Antibody variants against an SbsA Ig-like domain

A single arginine stands out at this site, the only basic residue among several acidic ones. The target is an SbsA Ig-like domain-containing protein from Chloroflexota, and the binder is an antibody Fv. The structures and effects described here come from a structural model: they are plausible predictions that no experiment has verified.

Target: MARNQVTPTSGLSTSENSETATFTVALATVPEFAVDVAITSLDVTEGLVRIPSGTSASSLTLSFAADISALTPQTVVVAGQSYDVGTEPAGTVYTVQVGSVSSSDTGYAAIDPDNIVATNLDFP

Starting Fv: VH: QVQLKESGPGLVAPSQSLSITCTVSGFSITKKVFNWVRQPPEKGLEWLGMINLIRKPKYNSALKSRLSITKDNSKSQVFLKMNSLQTDDTARYYCAMDENLSGFDYWGQGTLVTVSA VL: NIMMTQSPSSLAVSAGEKVTMSCKSSQSLLRLDGDQEYLAWYQQKPGQSPKLLIYWASKRESGVPDRFTGSGSGTDFTLTINSVQTEDLAVYYCHQQYRGNTFGGGTKLEIK

The predicted pose of the binder on its target:
Amino acid sequence: MARNQVTPTSGLSTSENSETATFTVALATVPEFAVDVAITSLDVTEGLVRIPSGTSASSLTLSFAADISALTPQTVVVAGQSYDVGTEPAGTVYTVQVGSVSSSDTGYAAIDPDNIVATNLDFP
Amino acid sequence: QVQLKESGPGLVAPSQSLSITCTVSGFSITKKVFNWVRQPPEKGLEWLGMINLIRKPKYNSALKSRLSITKDNSKSQVFLKMNSLQTDDTARYYCAMDENLSGFDYWGQGTLVTVSA
Amino acid sequence: NIMMTQSPSSLAVSAGEKVTMSCKSSQSLLRLDGDQEYLAWYQQKPGQSPKLLIYWASKRESGVPDRFTGSGSGTDFTLTINSVQTEDLAVYYCHQQYRGNTFGGGTKLEIK
Repeated sequence: MARNQVTPTSGLSTSENSETATFTVALATVPEFAVDVAITSLDVTEGLVRIPSGTSASSLTLSFAADISALTPQTVVVAGQSYDVGTEPAGTVYTVQVGSVSSSDTGYAAIDPDNIVATNLDFP
Repeated sequence: QVQLKESGPGLVAPSQSLSITCTVSGFSITKKVFNWVRQPPEKGLEWLGMINLIRKPKYNSALKSRLSITKDNSKSQVFLKMNSLQTDDTARYYCAMDENLSGFDYWGQGTLVTVSA
Repeated sequence: NIMMTQSPSSLAVSAGEKVTMSCKSSQSLLRLDGDQEYLAWYQQKPGQSPKLLIYWASKRESGVPDRFTGSGSGTDFTLTINSVQTEDLAVYYCHQQYRGNTFGGGTKLEIK
């Protein structure tokens, strides 16, 4: 069954002191065609996304080849931002979306996005 | 070609409310962050607030009690409302777009709002 | 809130001269994770909207001439115009997006 394997999907903690969290994405099956998976922060004031050695942005694309390597997890870093200083003691919840999927593989092209829940902790 | 255009009332009496619409053409607004910035005549730029992809606004703390920012993705429009206007709210009001905290790369032409008794 | 202080408030130079202007933040804009500093520079010509020149302290926006250079880090940032052209007559603003959004007061550049 075509699906993204995203781990974890909740409990990620970032902070206004630039602390980061990570999650991984893999495909559950080898696709018939290459699969591009968009990763998007829905609240750039709380967090941005990057690959481990890259520059943070509101979105990035993970590419999976049409072979066994598609089953190997790729790491995404979620980097906390400091827009709202010290106003939410328990932190601010935000979403990183995994998907929209772009592929000629019709199974993967039809999958719904996954949501990753993160909390950006205050740094007074 | 991306264009942002502000439309507003021009002249407003003190204590009244201001409503300005930013209409975006040539681009989908669903995945962009939109900002409001004002500039009094012959003075500098003041950030008013923003609205993110999930319609969550953030405001300049000094003005927060008077501001409301919303957007309608289906109409490609972003809205600014400001209450209790005074003469020192006279300014050109801009909408501007940002994606990656990489500065505001697109600006509207701005709309002048004069607050006068 | 982070205050942004620009200096000088105005200056006048002849075409071809080098111009340097300063932007200082009341708090460091350095991230502990080592990622970009969210400091931008804008040019506003008379009667026009601001135009983005530099983002992330030193990255030139597409279409901006290479005579415009951003530098600095932490609390001290500089915009340099290596050989000023007559069309560079404008007010220049710095802008931080690290904690909220704050613009500097501007530096007015005049051409003699």

HC and LC mark the binder's heavy and light chains, each numbered sequentially. At the start, HC CDR-H2 faces target Leu42 to Glu46, LC CDR-L1 lies against target Ser18, Arg50, Ser56 and Gln81, and LC CDR-L3 meets target Ser82, Tyr83 and Val85.

1. Q: Do HC Ile54Asp and HC Leu101Ile make a better predicted binder than the starting design? A: Yes, and this variant becomes the current lead. In CDR-H2, Asp54 keeps the contact with target Leu42 and adds a backbone hydrogen bond to it, though it sits near the like-charged target Asp43, which loses its salt bridge to HC Lys56. In CDR-H3, Leu101 only grazed target Leu48 and Gln81, whereas Ile101 nestles against Val44 and Leu48. Better hydrophobic fit may contribute, but neither mutation is tested alone.

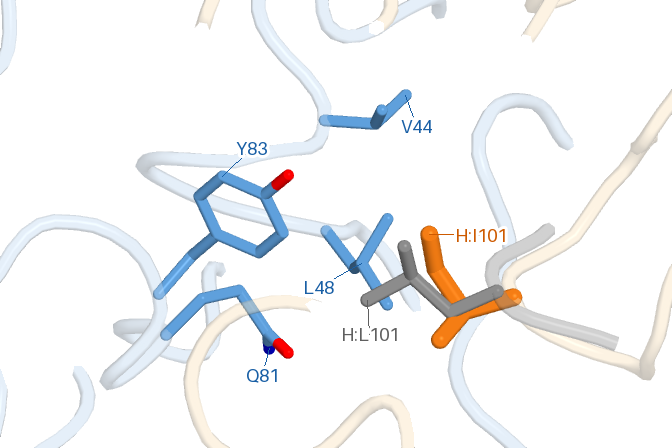
HC Leu101Ile near target Val44, Leu48, Gln81 and Tyr83, with the old side chain gray, the new one orange and target residues blue. Only one of the repeated predictions is pictured each time, with dashes for its possible hydrogen bonds; the discussion ignores those that don't recur across predictions.

2. Q: Is the version with HC Asn52Arg, LC Arg99Tyr and LC Asn101Tyr predicted to outdo the current lead? A: No, it is far poorer. HC Asn52 hydrogen-bonded to target Asp43, Thr45 and the Val44 backbone, while in CDR-L3 Arg99 touched target Val85 and Asn101 bonded to Tyr83. The model cannot place this variant reliably, so crowding by bulkier residues at 52 and 101 is only a guess.

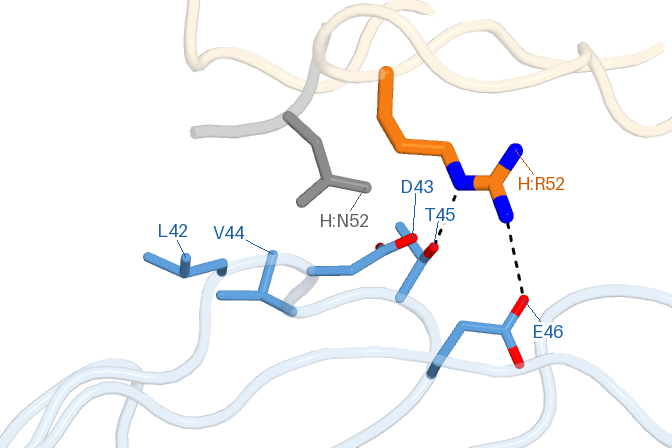
HC Asn52Arg beside target Leu42 to Glu46.

3. Q: Do HC Lys58Arg and LC Asp35Gly improve the computed affinity? A: It holds about steady. Arg58, in CDR-H2, keeps lysine's salt bridges to target Glu46 and Asp84, adds one to Asp43 and hydrogen-bonds to Thr45. Gly35, in CDR-L1, gives up aspartate's bonds to target Arg50 and Ser56, and LC Asp33 also loses Arg50. Gain and loss may cancel.

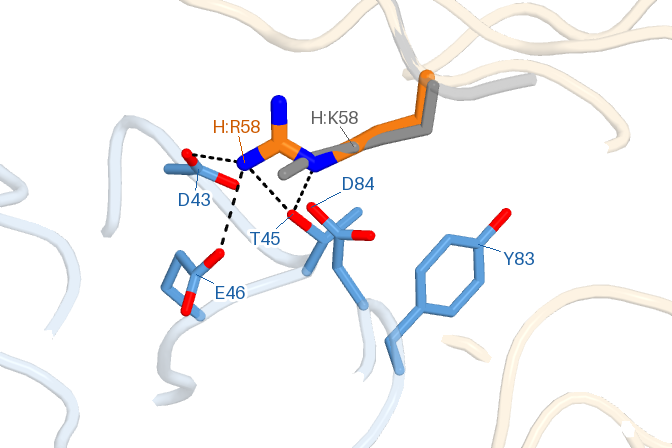
HC Lys58Arg among target Asp43, Thr45, Glu46 and Asp84.

4. Q: Is a variant with HC Leu53Ile, HC Lys58Ile and LC Leu32Met expected to bind better or worse? A: About the same. Ile53 adds target Thr40 to its Leu42 contact, while Met32 only brushes target Asn17, where leucine rested. Ile58 loses the salt bridges but still lies against target Thr45 and Asp84, suggesting that charge is not essential here.

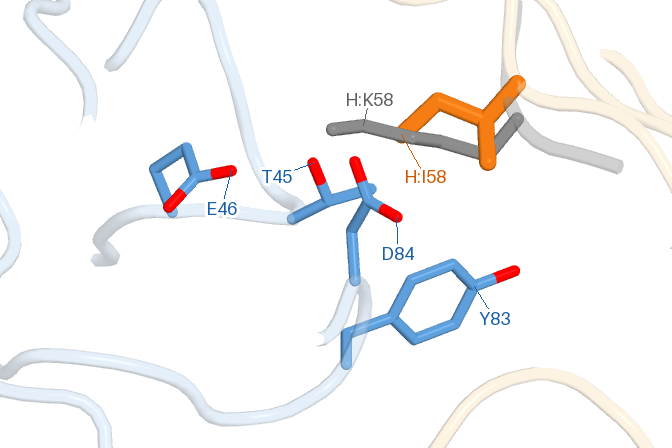
HC Lys58Ile near target Thr45, Glu46 and Asp84.

5. Q: We need predicted binding at least as good as the current lead's; do HC Asp54Trp and HC Lys58His clear that bar? A: No, they fall short. Trp54 touches target Leu42 without the backbone bond, and HC Leu53 loses its contact there. His58 bonds to target Thr45 but forms no salt bridges. Since the previous variant tolerates losing those, suspicion leans toward the tryptophan.

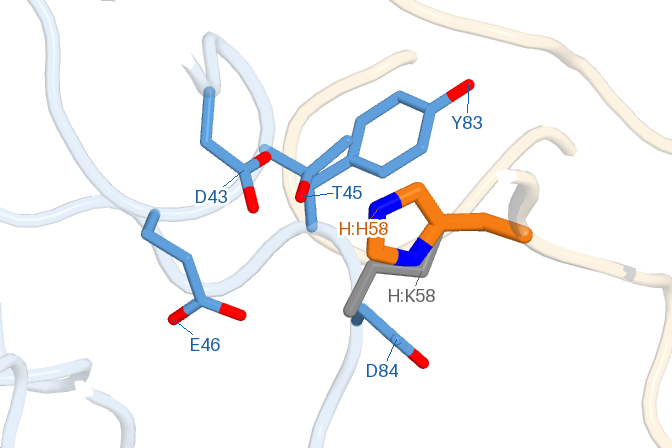
HC Lys58His near target Thr45, Glu46 and Asp84.

6. Q: Do HC Asp54Tyr and LC Asp33Tyr tend to improve or spoil modelled binding? A: They spoil it badly. Asp54 held the backbone of target Leu42, and Asp33, in CDR-L1, touched target Ser18 and paired with Arg50. No dependable arrangement emerges for the variant, so its contacts cannot explain the drop.

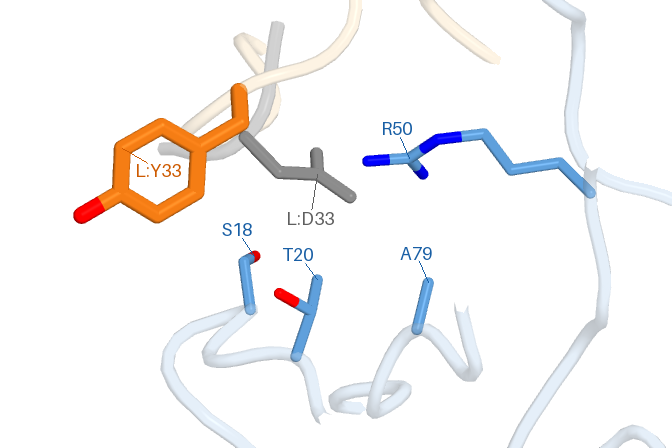
LC Asp33Tyr, laid onto the earlier design's pose, near target Ser18 and Arg50.

7. Q: Do LC Asp33Tyr and LC Gln36Thr make a better predicted binder? A: No, a worse one. Tyr33 trades the target Arg50 salt bridge for contact with Asn17, Ser18 and Glu19, including a backbone bond to Asn17. The shorter Thr36 scarcely reaches target Thr55, where glutamine rested, and LC Asp35 loses its bonds to target Arg50 and Ser56. CDR-L1 seems to loosen on that side.

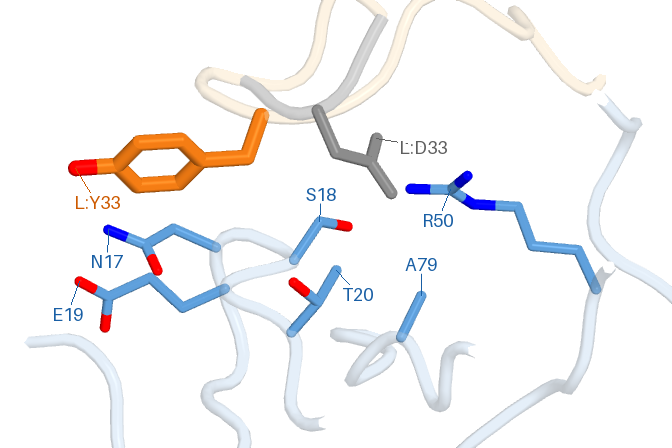
LC Asp33Tyr near target Asn17, Ser18, Glu19 and Arg50.

8. Q: Is the version with LC Leu32Asp and LC Gly100Leu predicted to beat the current lead? A: No, it is poorer. Asp32 largely loses leucine's contact with target Asn17. Leu100, in CDR-L3, gains a backbone bond to target Tyr83, which glycine hardly reached, and leans on Tyr83 and Asp84. The contacts do not readily explain the decline.

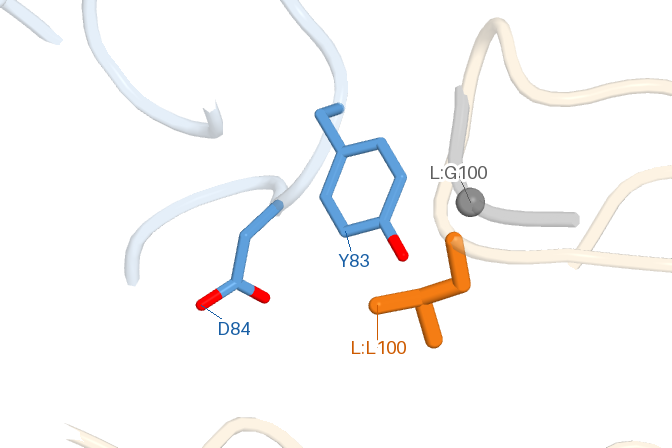
LC Gly100Leu beside target Tyr83 and Asp84.

9. Q: Do HC Ile101Val and LC Asp35Asn raise the computed affinity? A: It stays about level. The smaller Val101 keeps target Leu48 but loses Val44. Neutral Asn35 retains only the bond to the target Ser56 backbone, so the salt bridge to Arg50 appears dispensable.

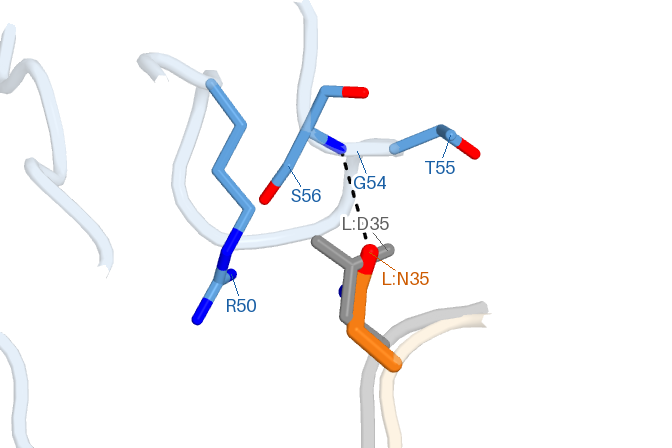
LC Asp35Asn near target Arg50 and Ser56.

10. Q: Should we expect better or worse binding with HC Leu53Ser and LC Arg31His? A: Neither; it is much the same. Ser53 still touches target Leu42. His31, in CDR-L1, keeps target Ser18 and Gln81 engaged but loses arginine's bond to the Gly80 backbone. LC Asp35 releases target Arg50 and Ser56, perhaps offset by new contacts from HC Lys31 to target Thr40, Gln97 and Gly99.

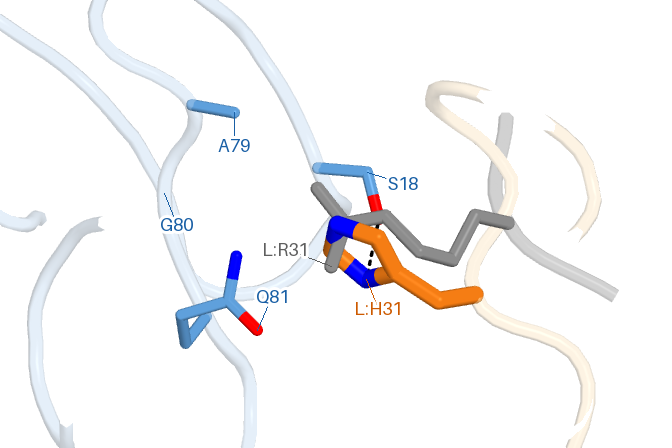
LC Arg31His near target Ser18, Gly80 and Gln81.

11. Q: Do LC Arg31His, LC Leu32Ser and LC Tyr98Ala at least match the current lead in the model? A: No, they fall below it. His31 keeps the bonds to target Gly80 and Gln81, but Ser32 loses target Asn17, and Ala98, in CDR-L3, only skims target Ser82, where tyrosine rested. LC Asp35 also loses target Arg50. With histidine tolerated before, the two shortened side chains are likelier causes.

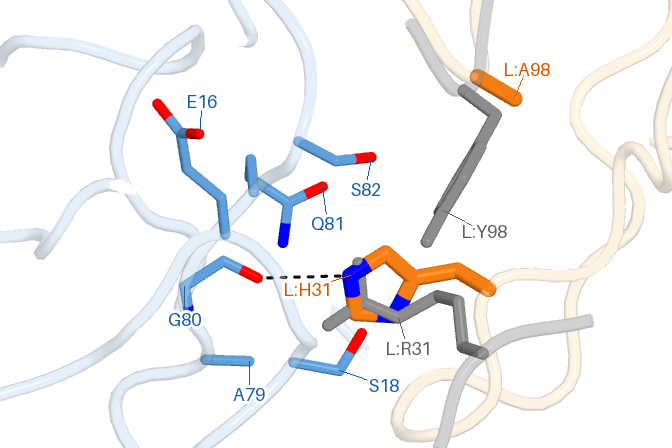
LC Arg31His and LC Tyr98Ala near target Ser18, Gly80, Gln81 and Ser82.

12. Q: Do LC Tyr38Arg and LC Asn101Pro help or harm predicted binding? A: They help, and both pass into the current lead. Position 38, in CDR-L1, swaps a hydrogen bond to target Gln81 for one to the Ser56 backbone. Pro101 rests against target Tyr83 without asparagine's hydrogen bond, and LC Tyr98 regains a backbone bond to target Ser82, although CDR-H3 loses contacts at target Ala57 and Ser58. Proline may steady CDR-L3, but the credit cannot be divided.

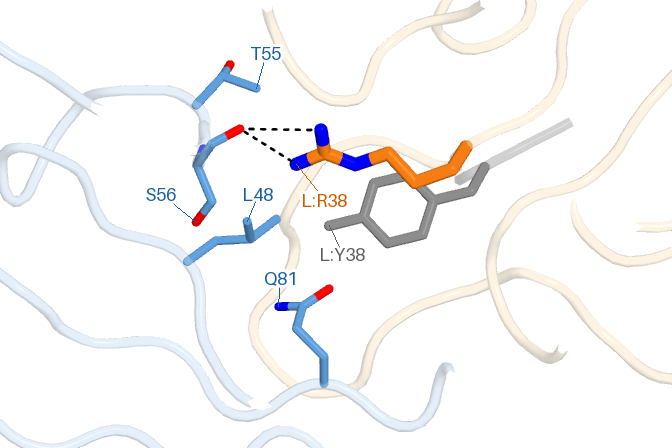
LC Tyr38Arg near target Ser56 and Gln81.

13. Q: Do HC Ser28Asp, HC Lys58Arg and HC Ser102Arg make a better predicted binder? A: No, it is little different. Positions 28 (CDR-H1) and 102 (CDR-H3) make no lasting target contact before or after. Arg58 again adds bonds to target Asp43 and Thr45, and HC Lys56 also pairs with Asp43, while LC Arg31 leaves target Ser18. Extra salt bridges evidently guarantee no gain.

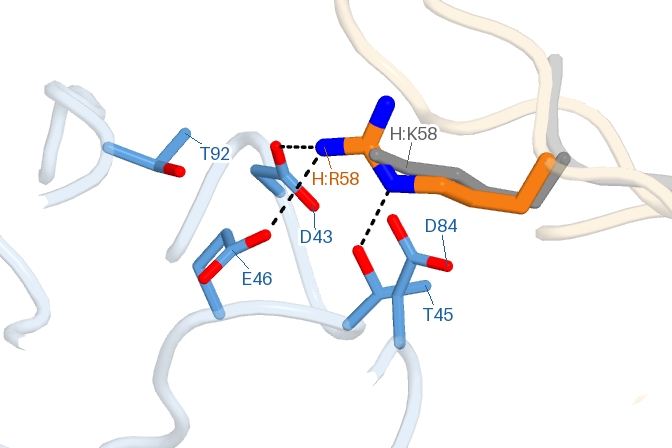
HC Lys58Arg with target Asp43, Thr45, Glu46 and Asp84.

14. Q: Is the version with HC Ser28Asp, HC Lys58Arg and LC Gly34Tyr predicted to surpass the current lead? A: Yes, and all three are carried forward. Arg58 bonds as in the previous variant, HC Asn100 regains target Ala57 and the Ser58 backbone, and LC Asp35 loses target Arg50. Neither Asp28 nor Tyr34 steadily touches the target. Tyr34 may help indirectly by shaping CDR-L1, or Arg102 may have masked a gain before.

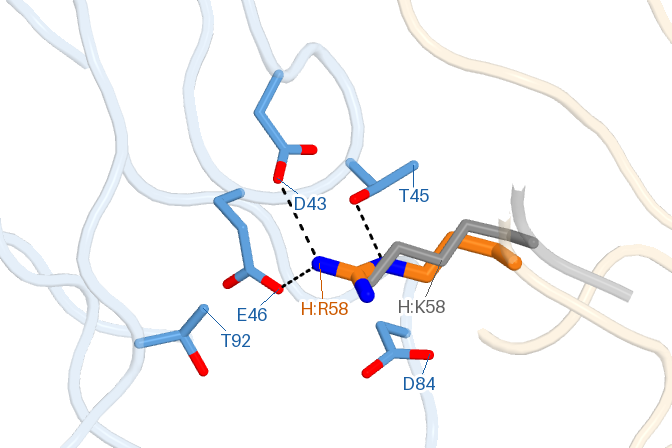
HC Lys58Arg facing target Asp43, Thr45, Glu46 and Asp84.

15. Q: Do LC Asp35Gly, LC Arg38Leu and LC Pro101Ser improve the computed affinity? A: No, it drops sharply. Gly35 and Leu38 both abandon their hydrogen bonds to target Ser56, and Ser101 hardly meets target Tyr83, which also loses HC Met50. LC Asp33 picks up target Ser56, apparently without compensating. An earlier variant tolerates Gly35, so the other mutations, or the combination, may be responsible.

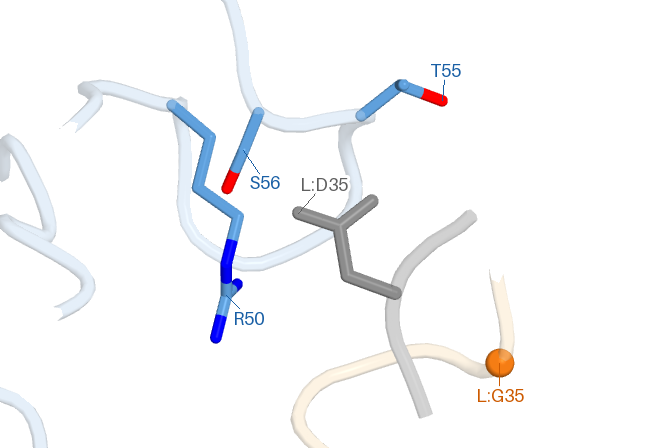
LC Asp35Gly near target Arg50, Thr55 and Ser56.

The best design overall is variant 14, predicted to bind far better than the start. It carries HC Ser28Asp, Ile54Asp, Lys58Arg and Leu101Ile, with LC Gly34Tyr, Tyr38Arg and Asn101Pro.

Final Fv: VH: QVQLKESGPGLVAPSQSLSITCTVSGFDITKKVFNWVRQPPEKGLEWLGMINLDRKPRYNSALKSRLSITKDNSKSQVFLKMNSLQTDDTARYYCAMDENISGFDYWGQGTLVTVSA VL: NIMMTQSPSSLAVSAGEKVTMSCKSSQSLLRLDYDQERLAWYQQKPGQSPKLLIYWASKRESGVPDRFTGSGSGTDFTLTINSVQTEDLAVYYCHQQYRGPTFGGGTKLEIK

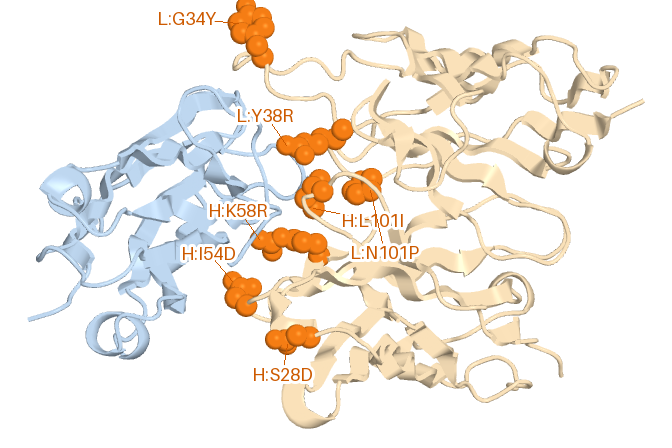
The whole final complex, with the target pale blue, the binder pale orange and side chains that differ from the start as orange spheres.

What does this target want? The predictions favor compact polar residues at HC 52 and 54, hydrogen-bonding along target Leu42 to Val44, and a branched hydrophobic residue at HC 101 near target Val44 and Leu48. Arginine at HC 58 suits target Asp43, Glu46 and Asp84, though that position tolerates other choices. They favor surrounding target Tyr83 with HC Trp47, HC Met50 and CDR-L3, including LC Pro101, and offering hydrogen bonds to target Ser56 from LC 35 and 38 and to Gln81 from LC 31. The conspicuous target Arg50 appears to need no salt bridge.

They disfavor aromatics at HC 54 or LC 33, small polar residues at LC 32, the combination of bulky residues at HC 52 and LC 101, and weakening the hold on target Ser56 and Tyr83 together. Each caution rests on mutations made in combination.